# Mutating a minibinder against an SRPBCC domain-containing protein

The target is an SRPBCC domain-containing protein from Actinomycetes.

Target sequence: MRIIDTSVVVAAPVDVVWRTLLDFGAYPLWNPFIVSISGAAVVGARLTVRIRPPGGRAMTFTPTVRAVEPGRRLSWRGAAPVPGLFAGVHEFVLDADGDRTVVGHRERFTGLLVPLLRGTLDRTARGFVECNEALRARAGTRPAGPAAGV

Starting binder sequence: EDGFELTKKRIEKVIKYVGKGGSKEQRELRKKLLEGLKNVKTPKDLKKWFKKYKKLAMKFVKKNYPEFADFMADNFDDVEELIEEFEEEEEEE

Predicted complex (target, then binder):
């Protein structure tokens, strides 16, 4: 098992960040890691997701939506066609912090391939960080600033 | 992080798992891969084995699991890099 667990503070209210995450059609305009995503954000629906980890090949997955909790949580699960070989649960968790949003971005990987995928998963972890910074830039209207009495 | 012997065992486990209960083509590929692997004693042997069978394995994946092909190509690149690390250690002897 491998866990990628990252976070970012976005200088935007949670509803702005949530709408940015759900605007799948816009991902090619801003997200360098999740370069495209399509489908319905509905639990049980299948998405088509294309990722490009830094230094790696672009890959296409068809995960199933696991959670759509408005302003709180978006999650999906993808797996290789051979059961038990490789699976990942991808998750965004949003916590409001006044006019800002703390975004948790994680994935839990399981399966027989995980110990052989160190390079791919290390690149994927860097991709999560790139995605987080791009989300911050896309959704943020200005730098987060505590000086105004948050 | 993992040594040569553990990595060889993990590769073997994946091959046994993927070929289990599959088509005749999958079982024959599994058998061929495992027979070759049991003669692998050194990192040089593993590199030679991997080079010999990587093309056949990719052909099988592209035919039977085309959506998985790009993922497996990255996996093969990772395995090749790992084998190179072990081979460098052996050369220091």
């Amino acid at each position: 098992m491998r866990i990628i667990d990252t976070s970012v503070v976005v200088a935007a209210p949670v509803d702005v960040v949530w709408r940015t995450l759900l605007d799948f059609g816009a991902y090619p305009l801003w997200n360098p890691f999740i370069v495209s995503i399509s489908g319905a954000a509905v639990v049980g629906a299948r998405l088509t997701v294309r990722i490009r980890p830094p230094g790696g090949r672009a890959m296409t997955f068809t995960p199933t939506v696991r959670a759509v909790e408005p302003g709180r949580r978006l999650s999906w699960r993808g797996a290789a066609p051979v059961p038990g070989l490789f699976a990942g649960v991808h998750e965004f968790v949003l916590d409001a912090d006044g006019d800002r949003t703390v975004v948790g971005h994680r994935e839990r990987f399981t399966g027989l391939l995980v110990p052989l995928l160190r390079g791919t998963l290390d690149r994927t972890a860097r991709g999560f960080v790139e995605c987080n910074e791009a989300l911050r830039a896309r959704a943020g209207t200005r730098p987060a600033g505590p000086a105004a009495g948050v | 992080e993992d040594g040569f012997e553990l990595t060889k065992k993990r590769i073997e486990k994946v091959i046994k798992y993927v070929g289990k209960g599959g088509s005749k083509e999958q079982r024959e590929l599994r058998k061929k891969l495992l027979e070759g692997l049991k003669n692998v004693k050194t990192p040089k042997d593993l590199k030679k084995w991997f080079k010999k069978y990587k093309k056949l394995a990719m052909k099988f994946v592209k035919k039977n699991y085309p959506e998985f092909a790009d993922f497996m190509a990255d996996n093969f690149d990772d395995v090749e890099e790992l084998i190179e690390e072990f081979e460098e250690e052996e050369e220091e002897e």

Every structure and outcome here is a prediction, and none rests on a binding measurement.

## 1. Y65F

The starting binder is the first working design. Its Tyr65, in a loop, rests against the target's Pro81, and this mutation removes the tyrosine's hydroxyl group.

Predicted binding is unchanged, so Tyr65 stays. Phe65 only grazes Pro81, and a salt bridge between binder Glu1 and target Arg118 disappears. Neither the hydroxyl nor that bridge seems to contribute much.

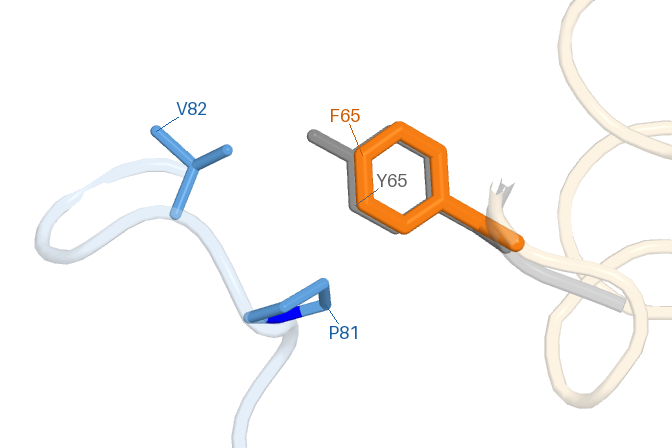
Y65F beside target Pro81 and Val82, with the old side chain gray, the new one orange and target residues blue. Throughout, dashed lines are the polar contacts of just the one model drawn; some don't hold up in repeat predictions, and the text doesn't count them.

## 2. D2S

Asp2, at the start of the binder's helix 1, brushes the target's Pro115.

With serine there, computed binding holds level, and the mutation is dropped. Ser2 makes no lasting contact with the target, and the Glu1 salt bridge is again absent. This position probably lies too far out to matter.

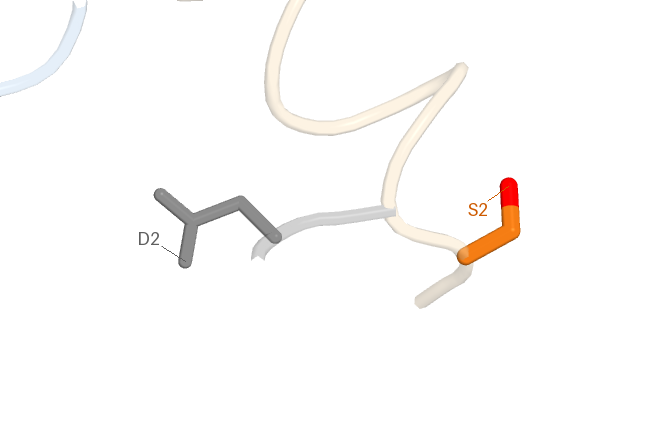
D2S, with the old binder overlaid on the new pose and no target residue near enough to draw.

## 3. E67N

Glu67, in the binder's helix 4, makes only glancing contact with Thr60 on a target strand.

The mutation is computed to be neutral and is not kept. Asn67 touches Thr60 just as lightly, suggesting that the negative charge does little here. Binder Asn75 gains a hydrogen bond to target Thr120, without apparent benefit.

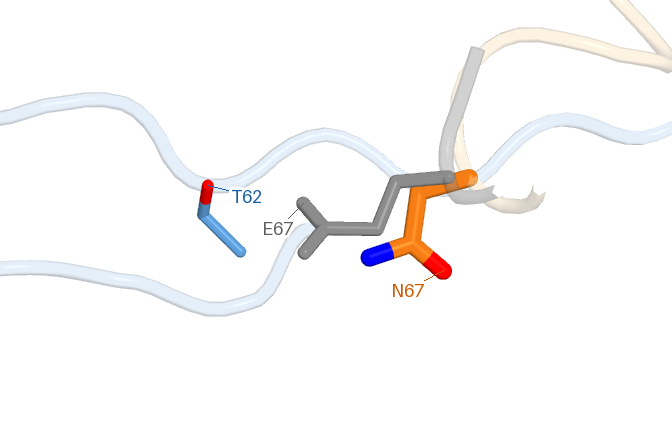
E67N near target Thr62.

## 4. K8H and L82I

Binder Lys8, in helix 1, has no persistent contact with the target. Leu82, in helix 4, skims the target's Arg118.

The pair brings neither a predicted gain nor a loss, and both are set aside. His8 also stays clear of the target, while Ile82 lightly touches target Pro115 and Leu116. The Glu1 salt bridge is lost once more. Trading one faint contact for another appears to achieve little.

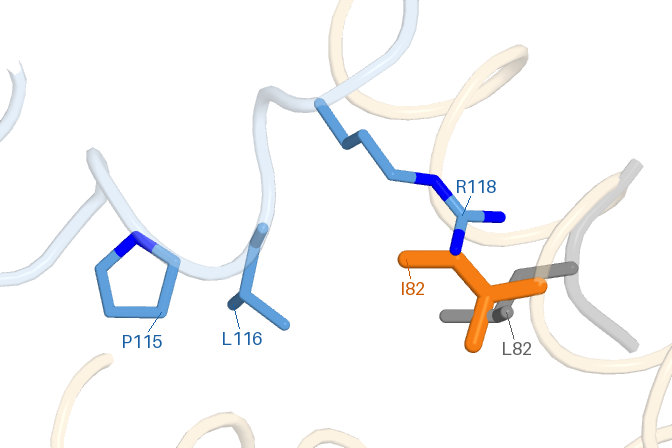
L82I with target Pro115, Leu116 and Arg118.

## 5. F68L

Phe68, in the binder's helix 4, lies against Ala80, Pro81 and Leu85 of a target loop. Leucine is also hydrophobic, but smaller and not aromatic.

The modelled interface deteriorates, and Phe68 is retained. Leu68 reaches only Pro81. The Glu1 salt bridge also goes, as does a hydrogen bond from binder Asp74 to the backbone of target Arg57. The likely explanation is that leucine cannot cover this nonpolar patch as a broad ring does.

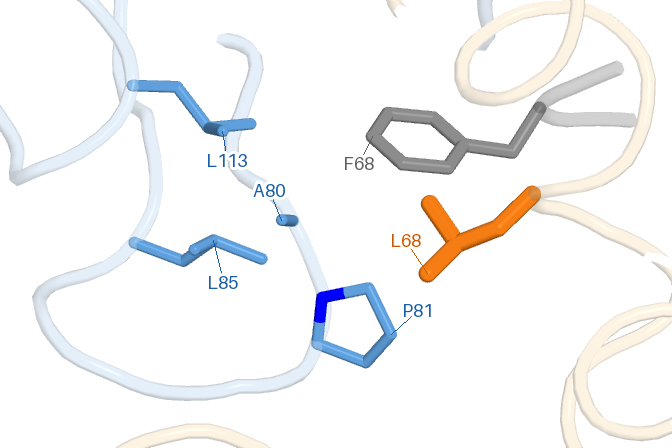
F68L among target Ala80, Pro81, Leu85 and Leu113.

## 6. E1Q

Glu1, the binder's N-terminal residue, forms the salt bridge with target Arg118. Glutamine has a similar shape without the charge.

Computed binding does not move, and the working design keeps Glu1. Gln1 has no stable contact with the target, so this mutant directly indicates that the bridge is dispensable. Exposed ion pairs at flexible chain ends often add little, because water competes for both partners.

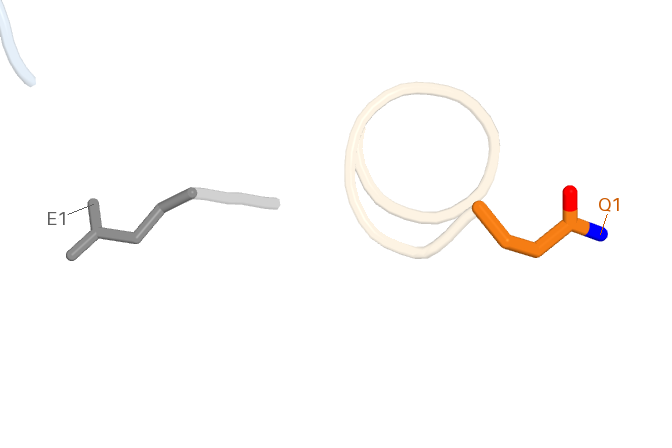
E1Q, with the old binder superimposed on the new pose and no target residue within drawing range.

## 7. N75V

Asn75, in the binder's helix 4, sets its polar amide against Leu117 of a target helix.

Predicted binding is improved, and N75V enters the working design. Val75 contacts both Leu117 and Leu113 of the target, and binder Asp78 now meets Leu117 too. The gain comes despite losing the Glu1 salt bridge and Asp74's hydrogen bond to the target's Arg57 backbone.

Valine probably suits the site because leucine side chains offer an amide no hydrogen bonds to replace those it makes with water. A nonpolar group can be buried without that cost.

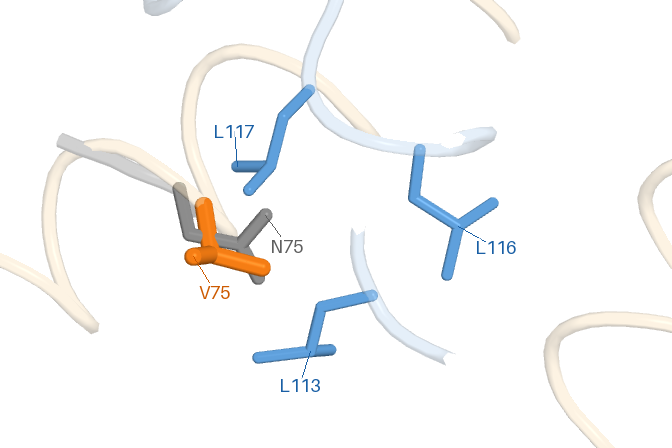
N75V facing target Leu113, Leu116 and Leu117.

## 8. K13W and D78I

Binder Lys13, in helix 1, leans on target Leu112. Asp78, in helix 4, touches target Leu117, Gly119 and Thr120. It also hydrogen-bonds to the backbone of Gly119 and Thr120 and to the Thr120 side chain, and forms a salt bridge with target Arg123.

Together the mutations leave predicted binding about where it was, and neither is adopted. Trp13 hardly reaches Leu112. Ile78 gives up the polar bonds and sits against target Met59, Leu117 and Thr120. Nearby contacts shift, with binder Glu81 gaining a salt bridge to target Arg57. New nonpolar contact may offset the lost bonds, though the two mutations cannot be judged separately.

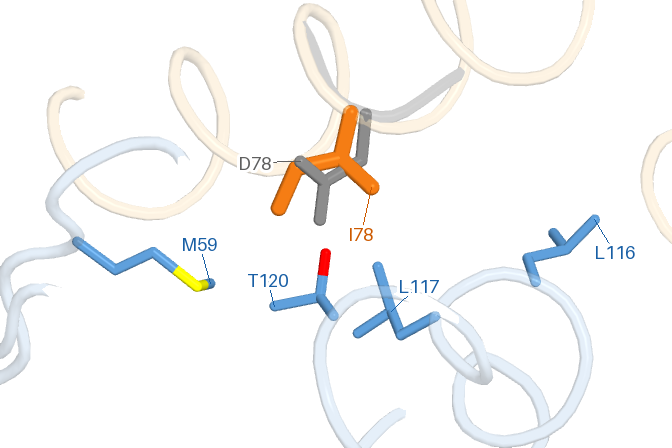
D78I with target Met59, Leu116, Leu117 and Thr120, the old binder overlaid on the new pose.

## 9. V14R

Val14, in the binder's helix 1, nestles against Leu112 and Leu113 in a target loop. Arginine is much longer and positively charged.

The result is a large predicted loss, and the mutation is rejected. The mutant cannot be placed reliably on the target, so its contacts are unknown. Most likely, a bulky charged group cannot be accommodated among these leucines.

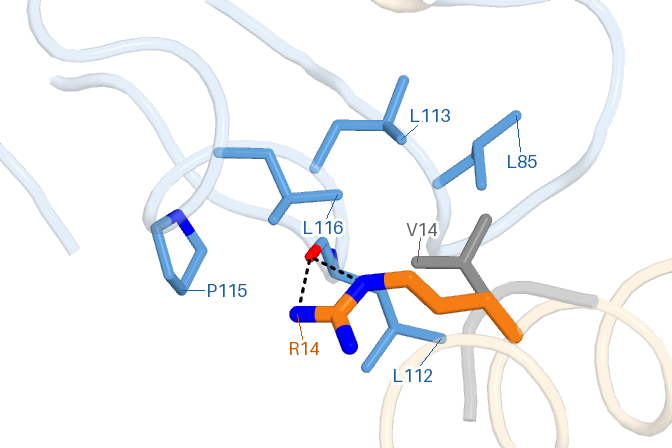
V14R with target Leu85, Leu112, Leu113, Pro115 and Leu116.

## 10. V14I

The same binder valine, resting on target Leu112 and Leu113, now becomes isoleucine, which is one carbon larger.

Computed binding goes up, and V14I joins N75V in the working design. Ile14 keeps the same leucine partners, while binder Ile11 loses touch with target Leu116. These contacts alone do not explain the gain. Plausibly the extra carbon fills the space more snugly while preserving the nonpolar character that arginine lacks.

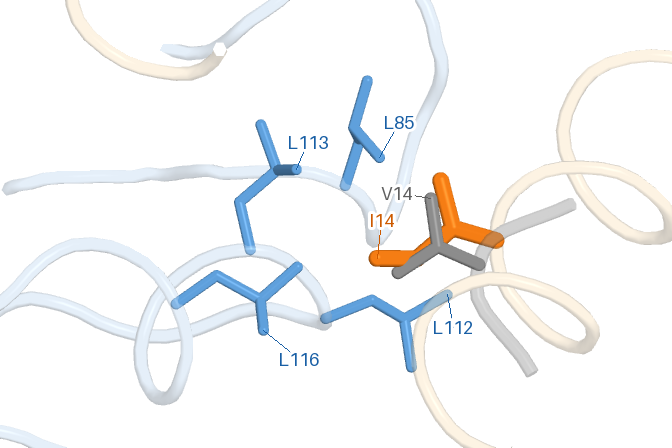
V14I among target Leu85, Leu112, Leu113 and Leu116.

## 11. F68W

Binder Phe68, lying on target Ala80, Pro81 and Leu85, is exchanged for the larger aromatic tryptophan.

Predicted binding is essentially unchanged, and this mutant is not carried forward. Trp68 leaves Leu85 but spans target Phe61, Ala79, Ala80, Pro81 and Phe86, and binder Phe71 gains contact with Phe61. Together with the leucine result, this suggests that the site favors an aromatic ring, although wider coverage alone brings no clear benefit.

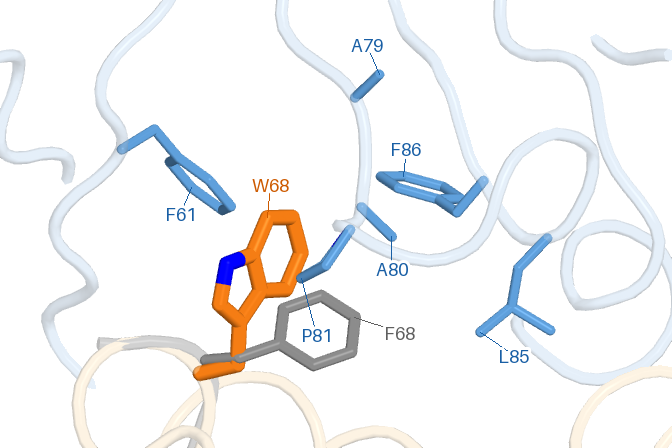
F68W with target Phe61, Ala79, Ala80, Pro81, Leu85 and Phe86.

## 12. F68W and D74N

The tryptophan mutation at binder Phe68, beside target Ala80, Pro81 and Leu85, is now paired with a mutation further along helix 4. There, Asp74 lies against target Arg57 and forms a salt bridge with it.

The modelled interface improves, and the working design takes both mutations. Trp68 makes the same contacts as in the previous mutant. Asn74 gives up the salt bridge, but hydrogen-bonds to the Arg57 backbone and contacts both Arg57 and target Met59. Binder Tyr17 loses contact with target Gly84.

Since F68W alone is neutral, D74N appears to make the difference, though it may need the tryptophan beside it. A neutral amide may be easier than a carboxylate to tuck against methionine, and it can donate a hydrogen bond.

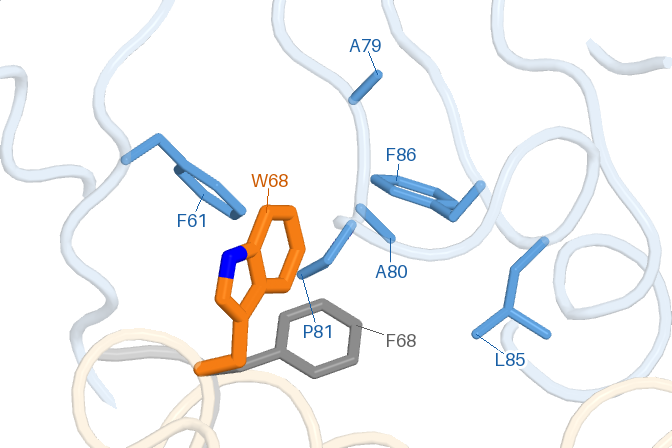
F68W in the double mutant, with target Phe61, Ala79, Ala80, Pro81, Leu85 and Phe86.

## 13. R10L and E67G

Binder Arg10, in helix 1, lies along target Pro115. Glu67, in helix 4, just grazes target Thr60 and Thr62.

No predicted gain or loss follows, and neither mutation is kept. Leu10 contacts target Pro115 and Leu116, while Gly67 remains in faint contact with Thr60. Glycine tends to destabilize helices, so this pair by itself could conceal a benefit from the leucine.

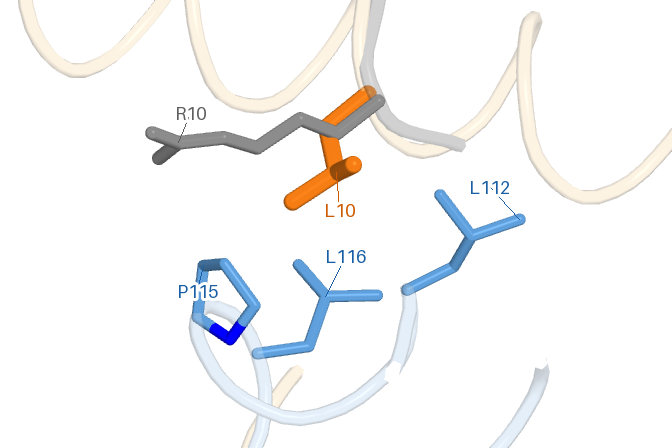
R10L in the double mutant, beside target Leu112, Pro115 and Leu116.

## 14. R10L

Here binder Arg10, next to target Pro115, becomes leucine on its own.

Computed binding again stays level, so Arg10 remains and there is no sign that glycine masked a benefit. Leu10 touches Pro115 and Leu116, but binder Ile14 loses a contact with Leu116. The leucine may simply take over surface that is already covered.

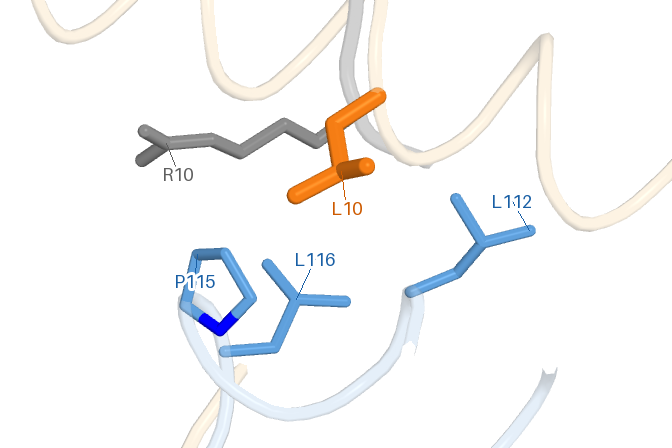
R10L alone, beside target Leu112, Pro115 and Leu116.

## 15. Y17T and V18A

Both mutations shrink side chains in the binder's helix 1. Tyr17 covers target Val82, Pro83 and Leu112 and hydrogen-bonds to the Pro83 backbone. Val18 meets target Leu85.

The pair is computed to be about neutral and is not adopted. Thr17 contacts Leu85 and Leu112 without the hydrogen bond, Ala18 only brushes Val82 and Leu85, and binder Val75 loses target Leu113. The contacts do not explain why these losses are tolerated.

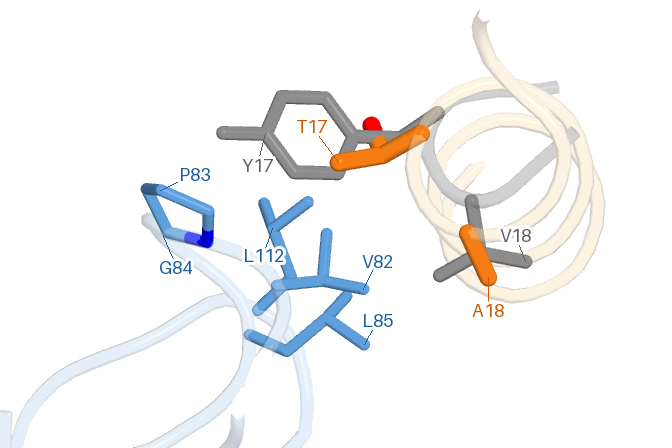
Y17T and V18A with target Val82, Pro83, Gly84, Leu85 and Leu112.

## 16. D78N

Binder Asp78 touches target Leu117, hydrogen-bonds to Gly119 and Thr120, and pairs with Arg123. Asparagine keeps its shape but removes the charge.

Predicted binding is reduced, and Asp78 stays. Asn78 retains the hydrogen bonds but loses the Arg123 salt bridge. Binder Asn74 also loses its bond to the target's Arg57 backbone, while binder Asp70 leaves Arg57 for a salt bridge with target Arg50.

The lost charge may matter, but it cannot be the whole story, since isoleucine is tolerated here alongside K13W in an earlier working design. Perhaps isoleucine compensates through nonpolar contact with target Met59, which asparagine does not make.

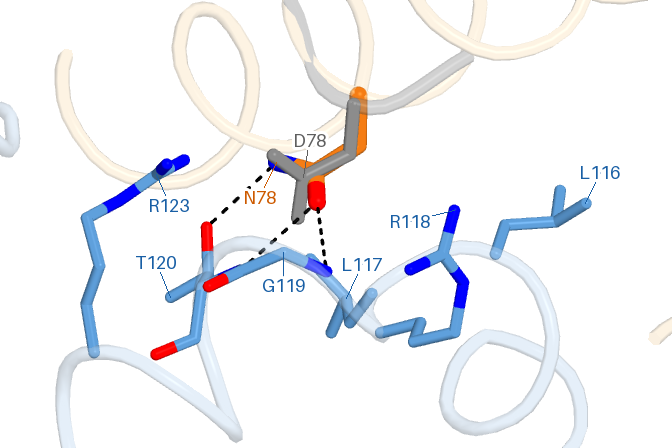
D78N with target Leu116, Leu117, Arg118, Gly119, Thr120 and Arg123.

## The final design and what the target favors

The best design overall carries V14I, F68W, D74N and N75V, and its predicted binding is greatly improved over the start, with a confidently modelled interface.

Final binder sequence: EDGFELTKKRIEKIIKYVGKGGSKEQRELRKKLLEGLKNVKTPKDLKKWFKKYKKLAMKFVKKNYPEWADFMANVFDDVEELIEEFEEEEEEE

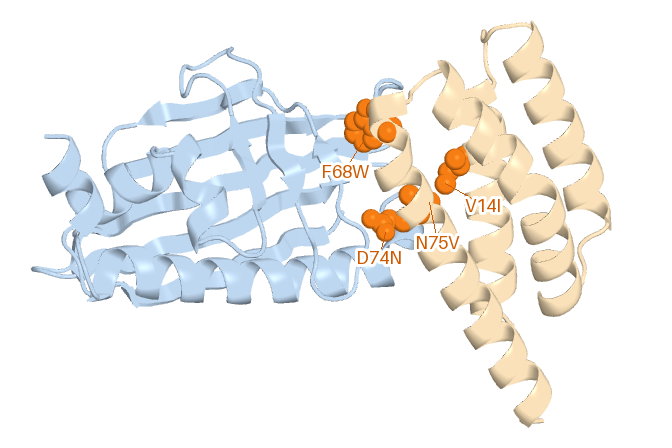
The final complex, with the target pale blue, the binder pale orange and the mutated side chains as orange spheres.

The predictions favor a hydrophobic center built from binder helices 1 and 4. Against the target's Leu112, Leu113, Leu116 and Leu117, they prefer branched nonpolar side chains: isoleucine at binder position 14 and valine at 75. Position 68 favors an aromatic ring over the target's Ala80 and Pro81 loop. Binder Phe71 links these patches, from target Phe61 and Phe86 to Leu113 and Leu117, though it is never mutated.

Around that center, the preferred charge depends on the site. With Trp68 present, asparagine is favored at binder position 74, beside target Arg57 and Met59. At 78, facing target Thr120 and Arg123, aspartate is favored over asparagine.

The predictions argue most strongly against arginine at binder position 14, and also against leucine at 68 and asparagine at 75 or 78. The mutations tried at binder positions 1, 2, 8, 10, 17, 18, 65, 67 and 82 offer little computed benefit or harm.